Biochemist: The target is profilin from Ciliophora.

Target sequence: MVEGLARLGDELTKMNEWAKAVIFDHEGRVIASKGFNVDTKELTPYIHCLESRDVTIGSGFVLNKQHFDVHRFHPPLVYGRRGGPDEGEGIAICQALRDGSPVFGLITYELPILSARAVPQLIDFCRKHIGTVEIPAPN

Starting binder: NNMTKEELIEYFDKIDKKTLKNIEEILEELKEAGVSKEDLKRIRSALYDGFEDMQIAMIRFLAHMPD

Computed backbone of the complex, before any changes:
């Protein structure tokens, strides 16, 4: 798994609109990161974030010691933000499947970048470099 | 009209930013008109729920576009 992902660090540096990024597997092992020093203890809730909507929305996320509210739960996507609606920092996580195993892309983005731009970028990145991302059809 | 996925992402991003600005302007106008803090919270929640529901629909649409 990790061996086929050796170039992810280089690919993350190309995503200049993402403030923080970390790619990690289902055991919480960091494959690549950008923009902060990863505390791997913070990653455990993200590995399980798709298991329960109520738990994930109720708890929110913590990354780099900062708490984010979770506003949207649409597996394989979960996203939200910290700060007010026209300030602060967005956060999004996308689960990809690589040979049947979950690998997660987790990013943050600062204004003027919003979820409408950052989340499609994250999906495309995960599909291009990590594995399959099955998105429900639009309603 | 054959927009690429990247062009459509940028177009949706522009629409989202304009919508957010309009929502905040309307909320500020209501506040200046004397709408209660409790009613403003309910209105804000409803407007942002609608905004975010449209956003996920656009994200899903993009995810099913051919490259």
């Amino acid at each position: 798994m990790v061996e086929g992902l050796a170039r992810l660090g280089d690919e993350l540096t190309k995503m200049n609109e993402w403030a923080k990024a970390v790619i990690f597997d289902h055991e919480g092992r960091v494959i690549a990161s950008k923009g902060f020093n990863v505390d791997t203890k913070e990653l455990t809730p993200y590995i399980h974030c798709l298991e329960s909507r109520d738990v994930t929305i109720g708890s929110g996320f913590v990354l780099n010691k900062q708490h984010f509210d979770v506003h949207r739960f649409h597996p394989p996507l979960v996203y939200g933000r910290r700060g007010g609606p026209d300030e602060g920092e967005g956060i999004a996580i996308c689960q990809a499947l690589r040979d049947g195993s979950p690998v997660f892309g987790l990013i943050t983005y600062e204004l003027p970048i919003l979820s409408a731009r950052a989340v499609p970028q994250l999906i495309d990145f995960c599909r291009k470099h990590i594995g399959t991302v099955e998105i429900p059809a639009p309603n | 009209n054959n927009m690429t996925k990247e062009e459509l992402i940028e177009y949706f991003d522009k629409i989202d930013k304009k919508t957010l600005k309009n929502i905040e302007e309307i909320l500020e106008e209501l506040k200046e008109a004397g709408v209660s803090k409790e009613d403003l919270k309910r209105i804000r929640s409803a407007l942002y729920d609608g905004f975010e529901d449209m956003q996920i629909a656009m994200i899903r649409f993009l995810a099913h576009m051919p490259d």

Structural biologist: Every structure and outcome here is a computer prediction, with nothing measured at the bench.

Biochemist: What happens with tyrosine in place of Ile56, on the binder's second helix?

Structural biologist: This mutant ranks better than the start and becomes the current lead. Both side chains rest against target His74, but an aromatic ring may suit that histidine better. Nearby, binder Glu52 gains a hydrogen bond to target His71 and binder Ile59 meets target Tyr79, while binder Gln55 loses its hydrogen bond to that tyrosine.

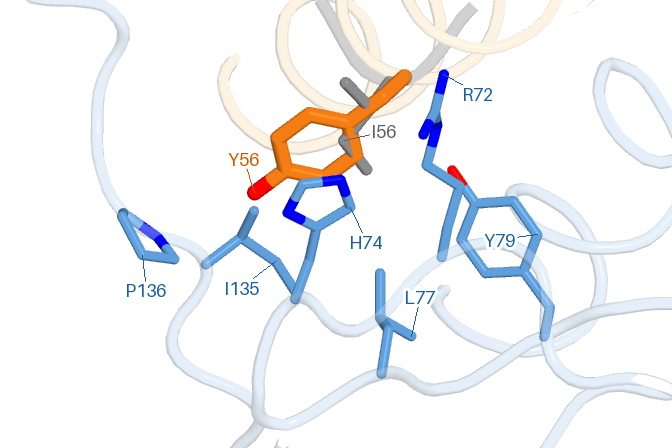
Tyrosine in place of binder Ile56, with the old side chain gray, the new one orange and target residues, including His74 and Tyr79, blue. The close-ups each come from a single predicted structure, whose polar contacts are dashed; the text goes by what most predictions agree on, which may be fewer bonds.

Biochemist: And tryptophan in place of Asp13, on the first helix?

Structural biologist: It ranks about the same, so the current lead keeps aspartate. The aspartate lies against target Arg117. Tryptophan also reaches target Pro112 and Ile113 and hydrogen-bonds to the Pro112 backbone. However, binder Lys17 gives up its own hold on Pro112, so the gain and loss may cancel.

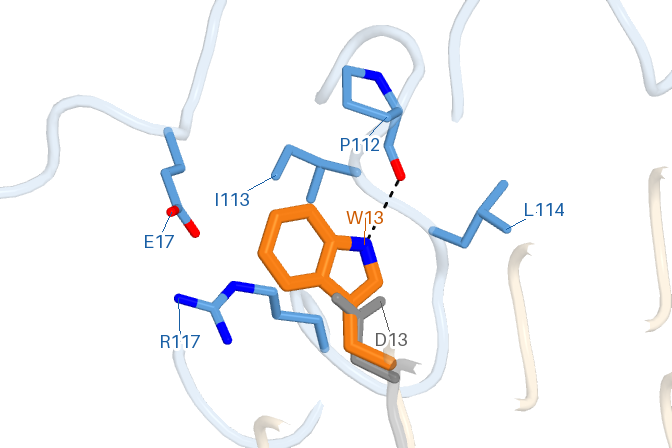
Tryptophan in place of binder Asp13, near target Pro112, Ile113 and Arg117.

Biochemist: How about valine in place of Arg60, on the second helix?

Structural biologist: Predicted binding is far stronger, and this becomes the current lead. Arginine stretches along the target loop at Ile135, Pro136 and Pro138, whereas valine touches only Pro138. That nonpolar stretch may prefer a compact, uncharged neighbor, even with less contact. Binder Glu10 also gains a salt bridge to target Arg117.

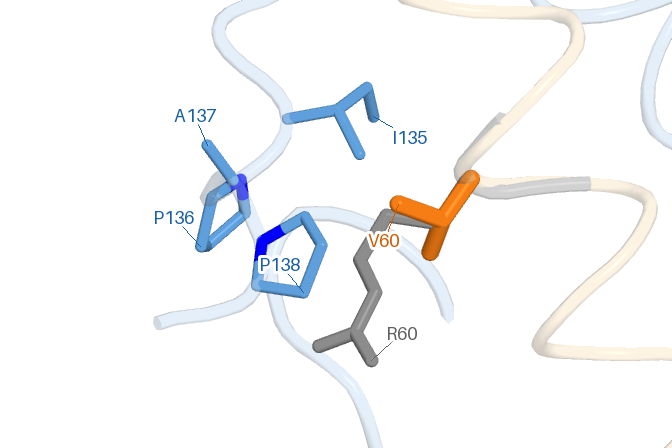
Valine in place of binder Arg60, beside the target loop from Ile135 to Pro138.

Biochemist: What about glutamate in place of Lys5, aspartate in place of Glu24 and glycine in place of Tyr48?

Structural biologist: That mutant scores far below the current lead. On the first helix, Lys5's salt bridge with target Asp124 gives way to two neighboring negative charges, and the shortened residue 24 loses target Asp86. On the second, glycine abandons tyrosine's contact with target Pro85 and may loosen the helix. Any of these could contribute.

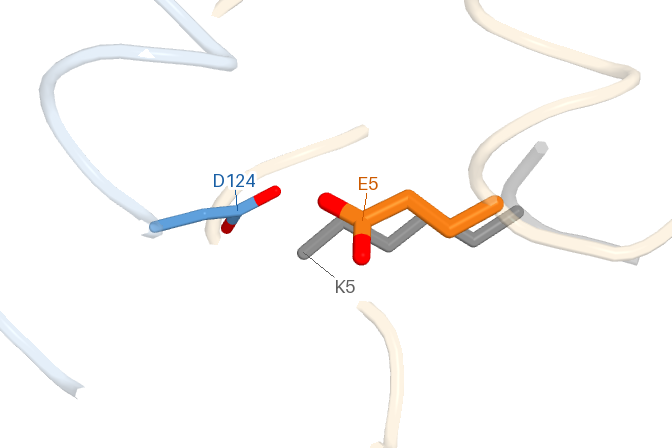
Glutamate in place of binder Lys5, near target Asp124.

Biochemist: Suppose the binder has threonine in place of Leu20 and serine in place of Glu52.

Structural biologist: It ranks far worse. In the current lead, Leu20 on the first helix sits against target Pro85 and Leu114, while Glu52 on the second hydrogen-bonds to target His71 and pairs with target Arg72. Smaller polar residues plausibly cannot do those jobs, but the mutant's placement on the target is too uncertain to describe its contacts.

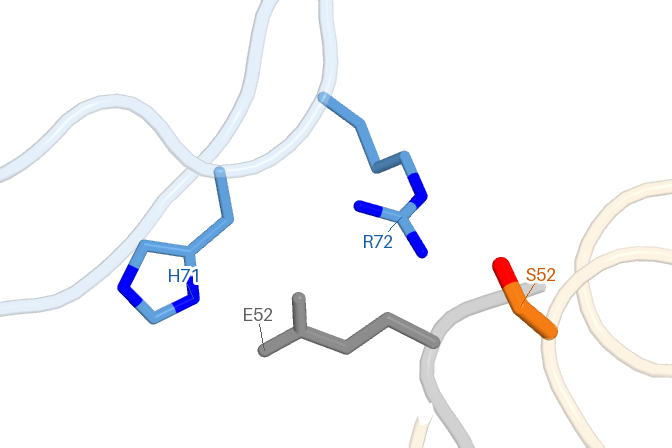
Serine in place of binder Glu52, overlaid on the current lead's pose near target His71 and Arg72.

Biochemist: What do valine in place of Ile59 and tryptophan in place of His64 do, late in the second helix?

Structural biologist: Together they are expected to hurt a great deal. Valine keeps isoleucine's contacts with target Val119 and Pro120 but misses Tyr79. Tryptophan retains histidine's hydrogen bond to the target Ile135 backbone and covers more of that loop, while binder Leu20 and Glu24 lose some packing. Underfilling the space around position 59 is one possible cause, though the tryptophan could also be responsible.

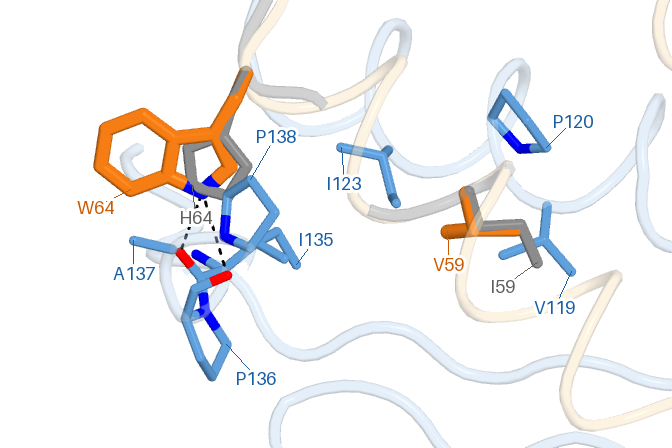
Valine in place of binder Ile59 and tryptophan in place of His64, with target Val119, Pro120 and Ile135 to Pro138.

Biochemist: And glycine in place of Tyr48 with methionine in place of Tyr56?

Structural biologist: This is expected to be a weaker binder than the current lead. Methionine keeps the contact with target His74 and also touches Arg72 and Tyr79, but glycine again leaves target Pro85. Both mutants with Gly48 fare poorly, which suggests that the ring or a firm helix matters there, although neither isolates that change.

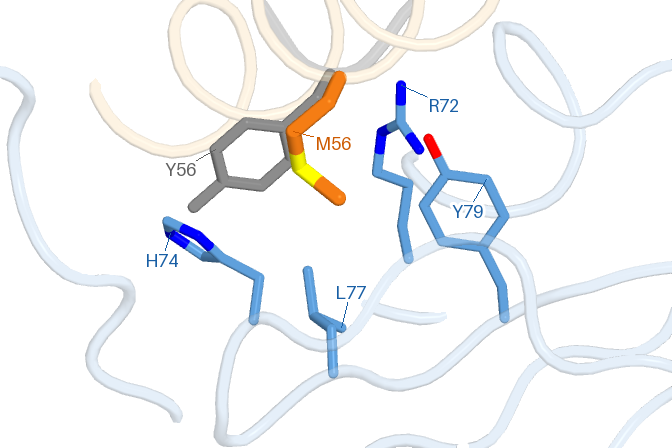
Methionine in place of binder Tyr56, among target Arg72, His74 and Tyr79.

Biochemist: Take asparagine in place of Asp49, glutamate in place of Asp53 and methionine in place of Ile59, all on the second helix.

Structural biologist: Predicted binding is far weaker. Asp49 holds target Arg72 through a salt bridge and a backbone hydrogen bond, whereas neutral asparagine only grazes it. Glu53 preserves its own bridge to that arginine, and methionine adds target Ser115 to isoleucine's partners. The first helix also loses some packing. The missing charge is a reasonable suspect, as is the altered shape at 59.

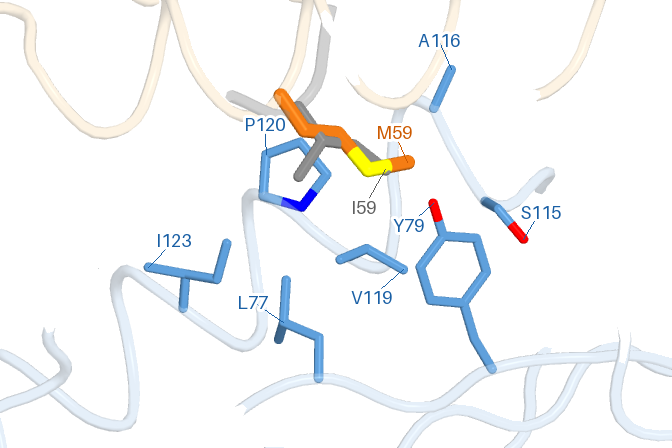
Methionine in place of binder Ile59, near target Tyr79, Ser115, Val119 and Pro120.

Biochemist: What comes of lysine in place of Glu24 and valine in place of Leu62?

Structural biologist: The pair scores above the current lead, and both changes carry forward. Glu24 puts a negative charge beside target Asp86, and lysine turns that into a salt bridge. On the second helix, valine touches target Pro120 just as leucine does. The charge reversal is the likelier explanation, but the two changes are not seen apart.

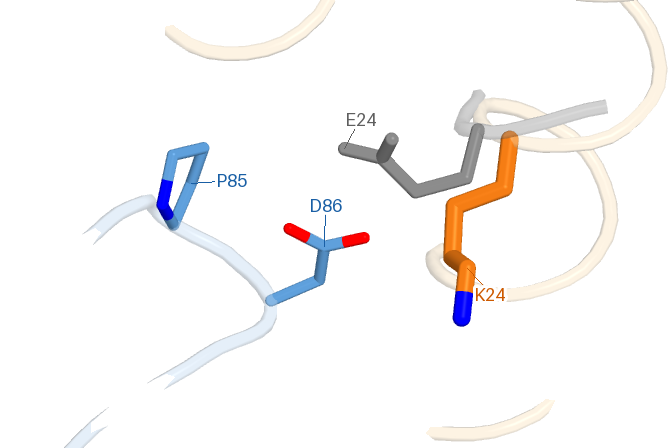
Lysine in place of binder Glu24, beside target Pro85 and Asp86.

Biochemist: How does the binder fare with threonine in place of Tyr56 and glutamine in place of Ala63?

Structural biologist: It ranks far below the current lead. Threonine hydrogen-bonds to target Tyr79 but loses the ring's packing against His74 and Tyr79. Near the end of the same helix, glutamine keeps alanine's target partners, Arg127 and Ile135, and adds Ile123. The new contacts may not repay the lost aromatic surface, or position 63 may need to stay small.

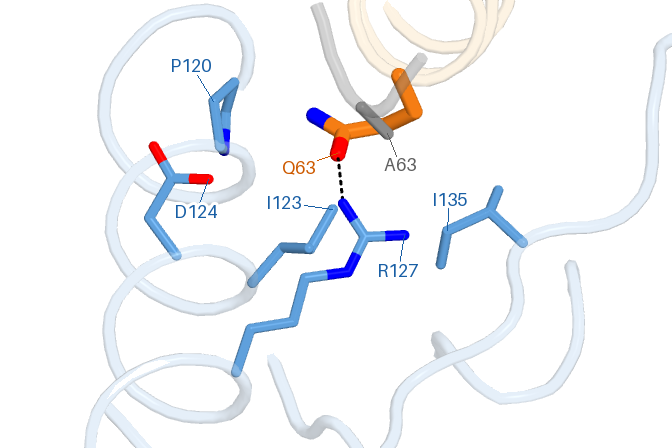
Glutamine in place of binder Ala63, near target Ile123, Arg127 and Ile135.

Biochemist: And with arginine in place of Leu20 and histidine in place of Tyr48?

Structural biologist: Those changes are expected to hurt. Leu20 lies against target Asp86 and Leu114. Arginine keeps Leu114 and hydrogen-bonds to the target Pro85 backbone, but brings its positive charge near target Arg81. Histidine still meets Pro85, with a smaller, more polar ring. Repulsion or poorer packing could explain the drop, and binder Asp13 also loses a salt bridge to target Arg117.

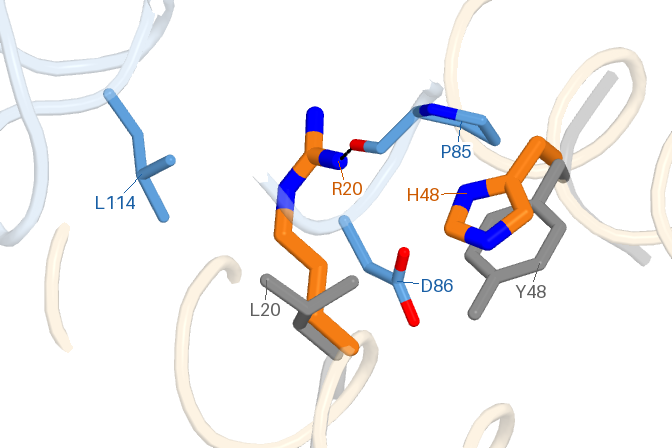
Arginine in place of binder Leu20 and histidine in place of Tyr48, with target Pro85, Asp86 and Leu114.

Biochemist: What about serine in place of Leu20 and leucine in place of Ile59?

Structural biologist: That is expected to be a much weaker binder. Serine loses target Leu114 and scarcely reaches Asp86, and binder Lys24's salt bridge to that aspartate disappears. Leucine at 59 stays on target Val119 and Pro120 but trades Tyr79 for Leu77 and Ile123. Binder Glu52 also lets go of target His71, so altered packing at either position may unsettle polar contacts elsewhere.

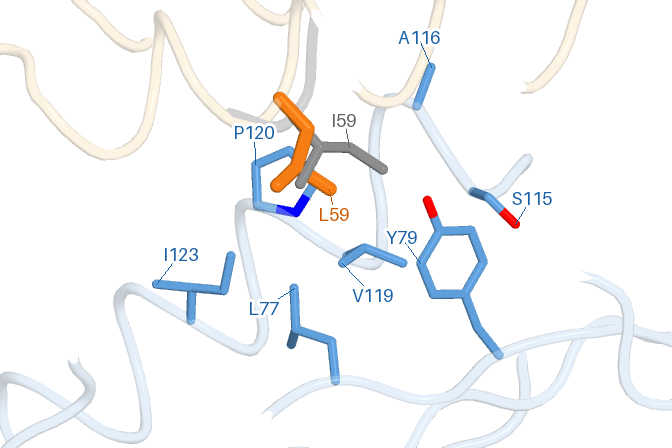
Leucine in place of binder Ile59, among target Leu77, Tyr79, Val119, Pro120 and Ile123.

Biochemist: Consider methionine in place of Leu8, aspartate in place of Glu10 and glutamine in place of Met58.

Structural biologist: This mutant ranks better, and all three changes enter the current lead. On the first helix, neither residue at 8 has a lasting target contact, and either acid at 10 pairs with target Arg117. On the second, residue 58 only brushes target Ala116 before and after. Binder Gln55 gains a hydrogen bond to the Ala116 backbone, while binder Asp13 loses Arg117. These contacts don't clearly explain the gain.

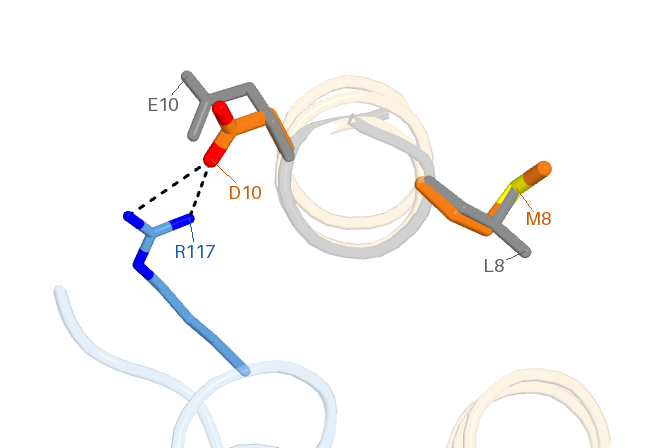
Aspartate in place of binder Glu10 and methionine in place of Leu8, with target Arg117.

Biochemist: What does leucine in place of Ile9 do, on the first helix?

Structural biologist: Predicted binding is essentially unchanged, so isoleucine stays. Leucine keeps the contact with target Pro120 but loses target Arg117, which picks up a salt bridge from binder Glu6. Either hydrophobic shape seems acceptable here.

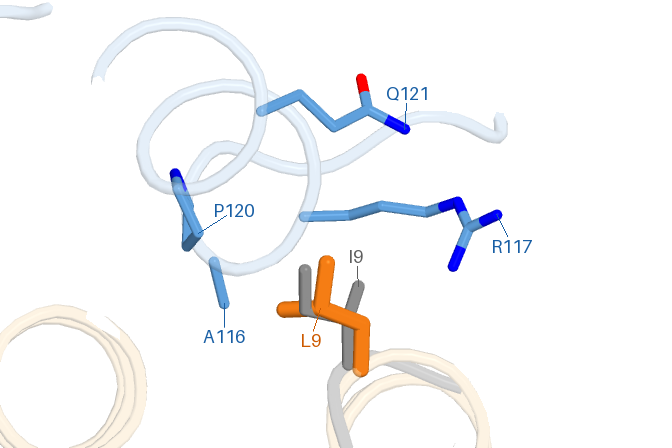
Leucine in place of binder Ile9, near target Arg117 and Pro120.

Biochemist: And histidine in place of Lys5, aspartate in place of Ile9 and glutamine in place of Asp10?

Structural biologist: The combination scores far below the current lead. Histidine loses the salt bridge to target Asp124, and glutamine loses the one to target Arg117. Binder Asp9 and Glu6 now pair with that arginine, but position 9 no longer covers target Pro120. The new charge pairs apparently cannot make up for those losses.

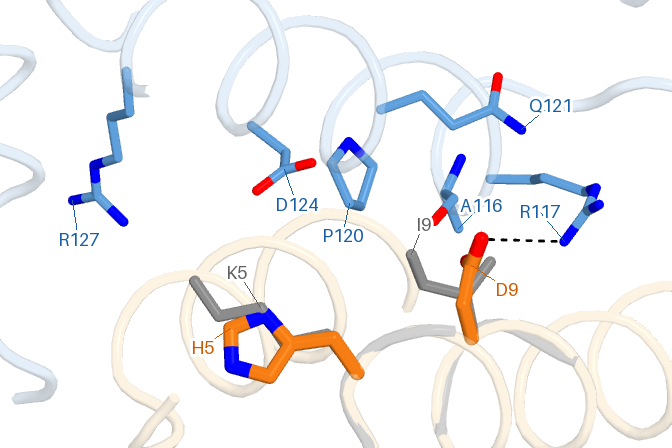
Aspartate in place of binder Ile9 and histidine in place of Lys5, with target Arg117, Pro120 and Asp124.

Biochemist: How about phenylalanine in place of Leu20 and proline in place of Asp53?

Structural biologist: It ranks far worse than the current lead. Residue 20 shifts from target Asp86 to Leu114. Proline removes a salt bridge to target Arg72, and binder Asp49 loses its grip on that arginine too. Lacking a backbone amide hydrogen, proline may distort the second helix, though the bulkier phenylalanine could share the blame.

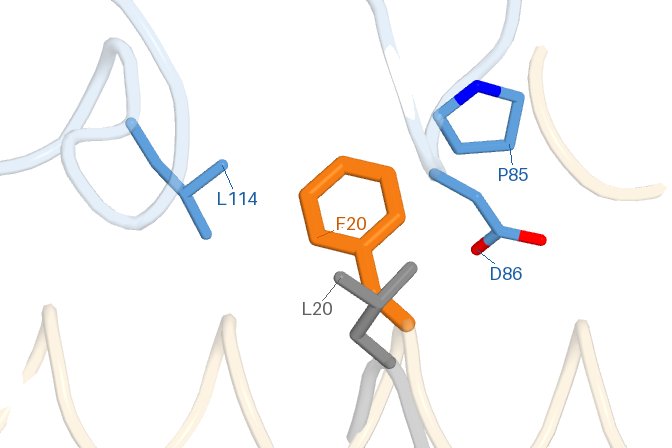
Phenylalanine in place of binder Leu20, near target Pro85, Asp86 and Leu114.

Biochemist: Which design ranks best overall?

Structural biologist: The one carrying Met8, Asp10, Lys24, Tyr56, Gln58, Val60 and Val62. It ranks far better than the start, and its interface is predicted with confidence.

Final binder: NNMTKEEMIDYFDKIDKKTLKNIKEILEELKEAGVSKEDLKRIRSALYDGFEDMQYAQIVFVAHMPD

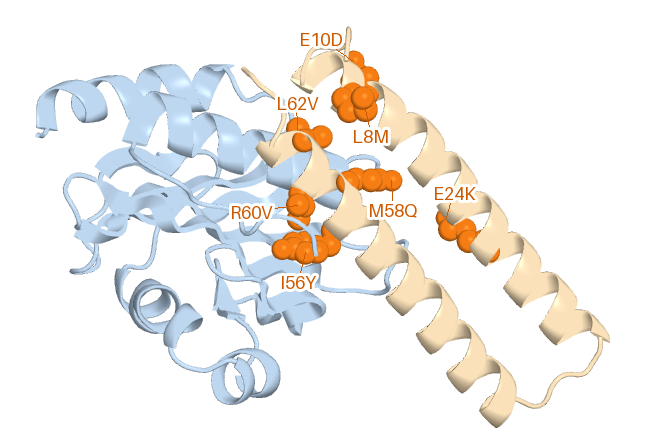
The final complex, with the target pale blue, the binder pale orange and side chains that differ from the start as orange spheres.

Biochemist: So what does this target want from a binder?

Structural biologist: The predictions favor a well-fitted, largely nonpolar center on the second helix. Binder Ile59 sits among target Tyr79, Ala116, Val119 and Pro120, with an aromatic ring at 56 against target His74 and a compact hydrophobic residue at 60 against target Pro138. Those last two preferences have the cleanest support, since each comes from a single change. Further out, the favored binder has isoleucine or leucine at 9 on target Pro120, with its Leu20 and Tyr48 along the target's Pro85 and Asp86 loop.

Around that packing, the predictions favor complementary charges: binder acids at 49, 52 and 53 near target His71 and Arg72, an acid at 10 for target Arg117, and lysines at 5 and 24 for target Asp124 and Asp86, respectively. They argue against removing those pairs, introducing like-charge neighbors, putting glycine or proline in the second helix, or replacing binder Leu20 or Ile59, even with other hydrophobic residues. Those cautions come from combined changes, so each is less certain individually. Extra contacts alone are no guarantee of stronger predicted binding.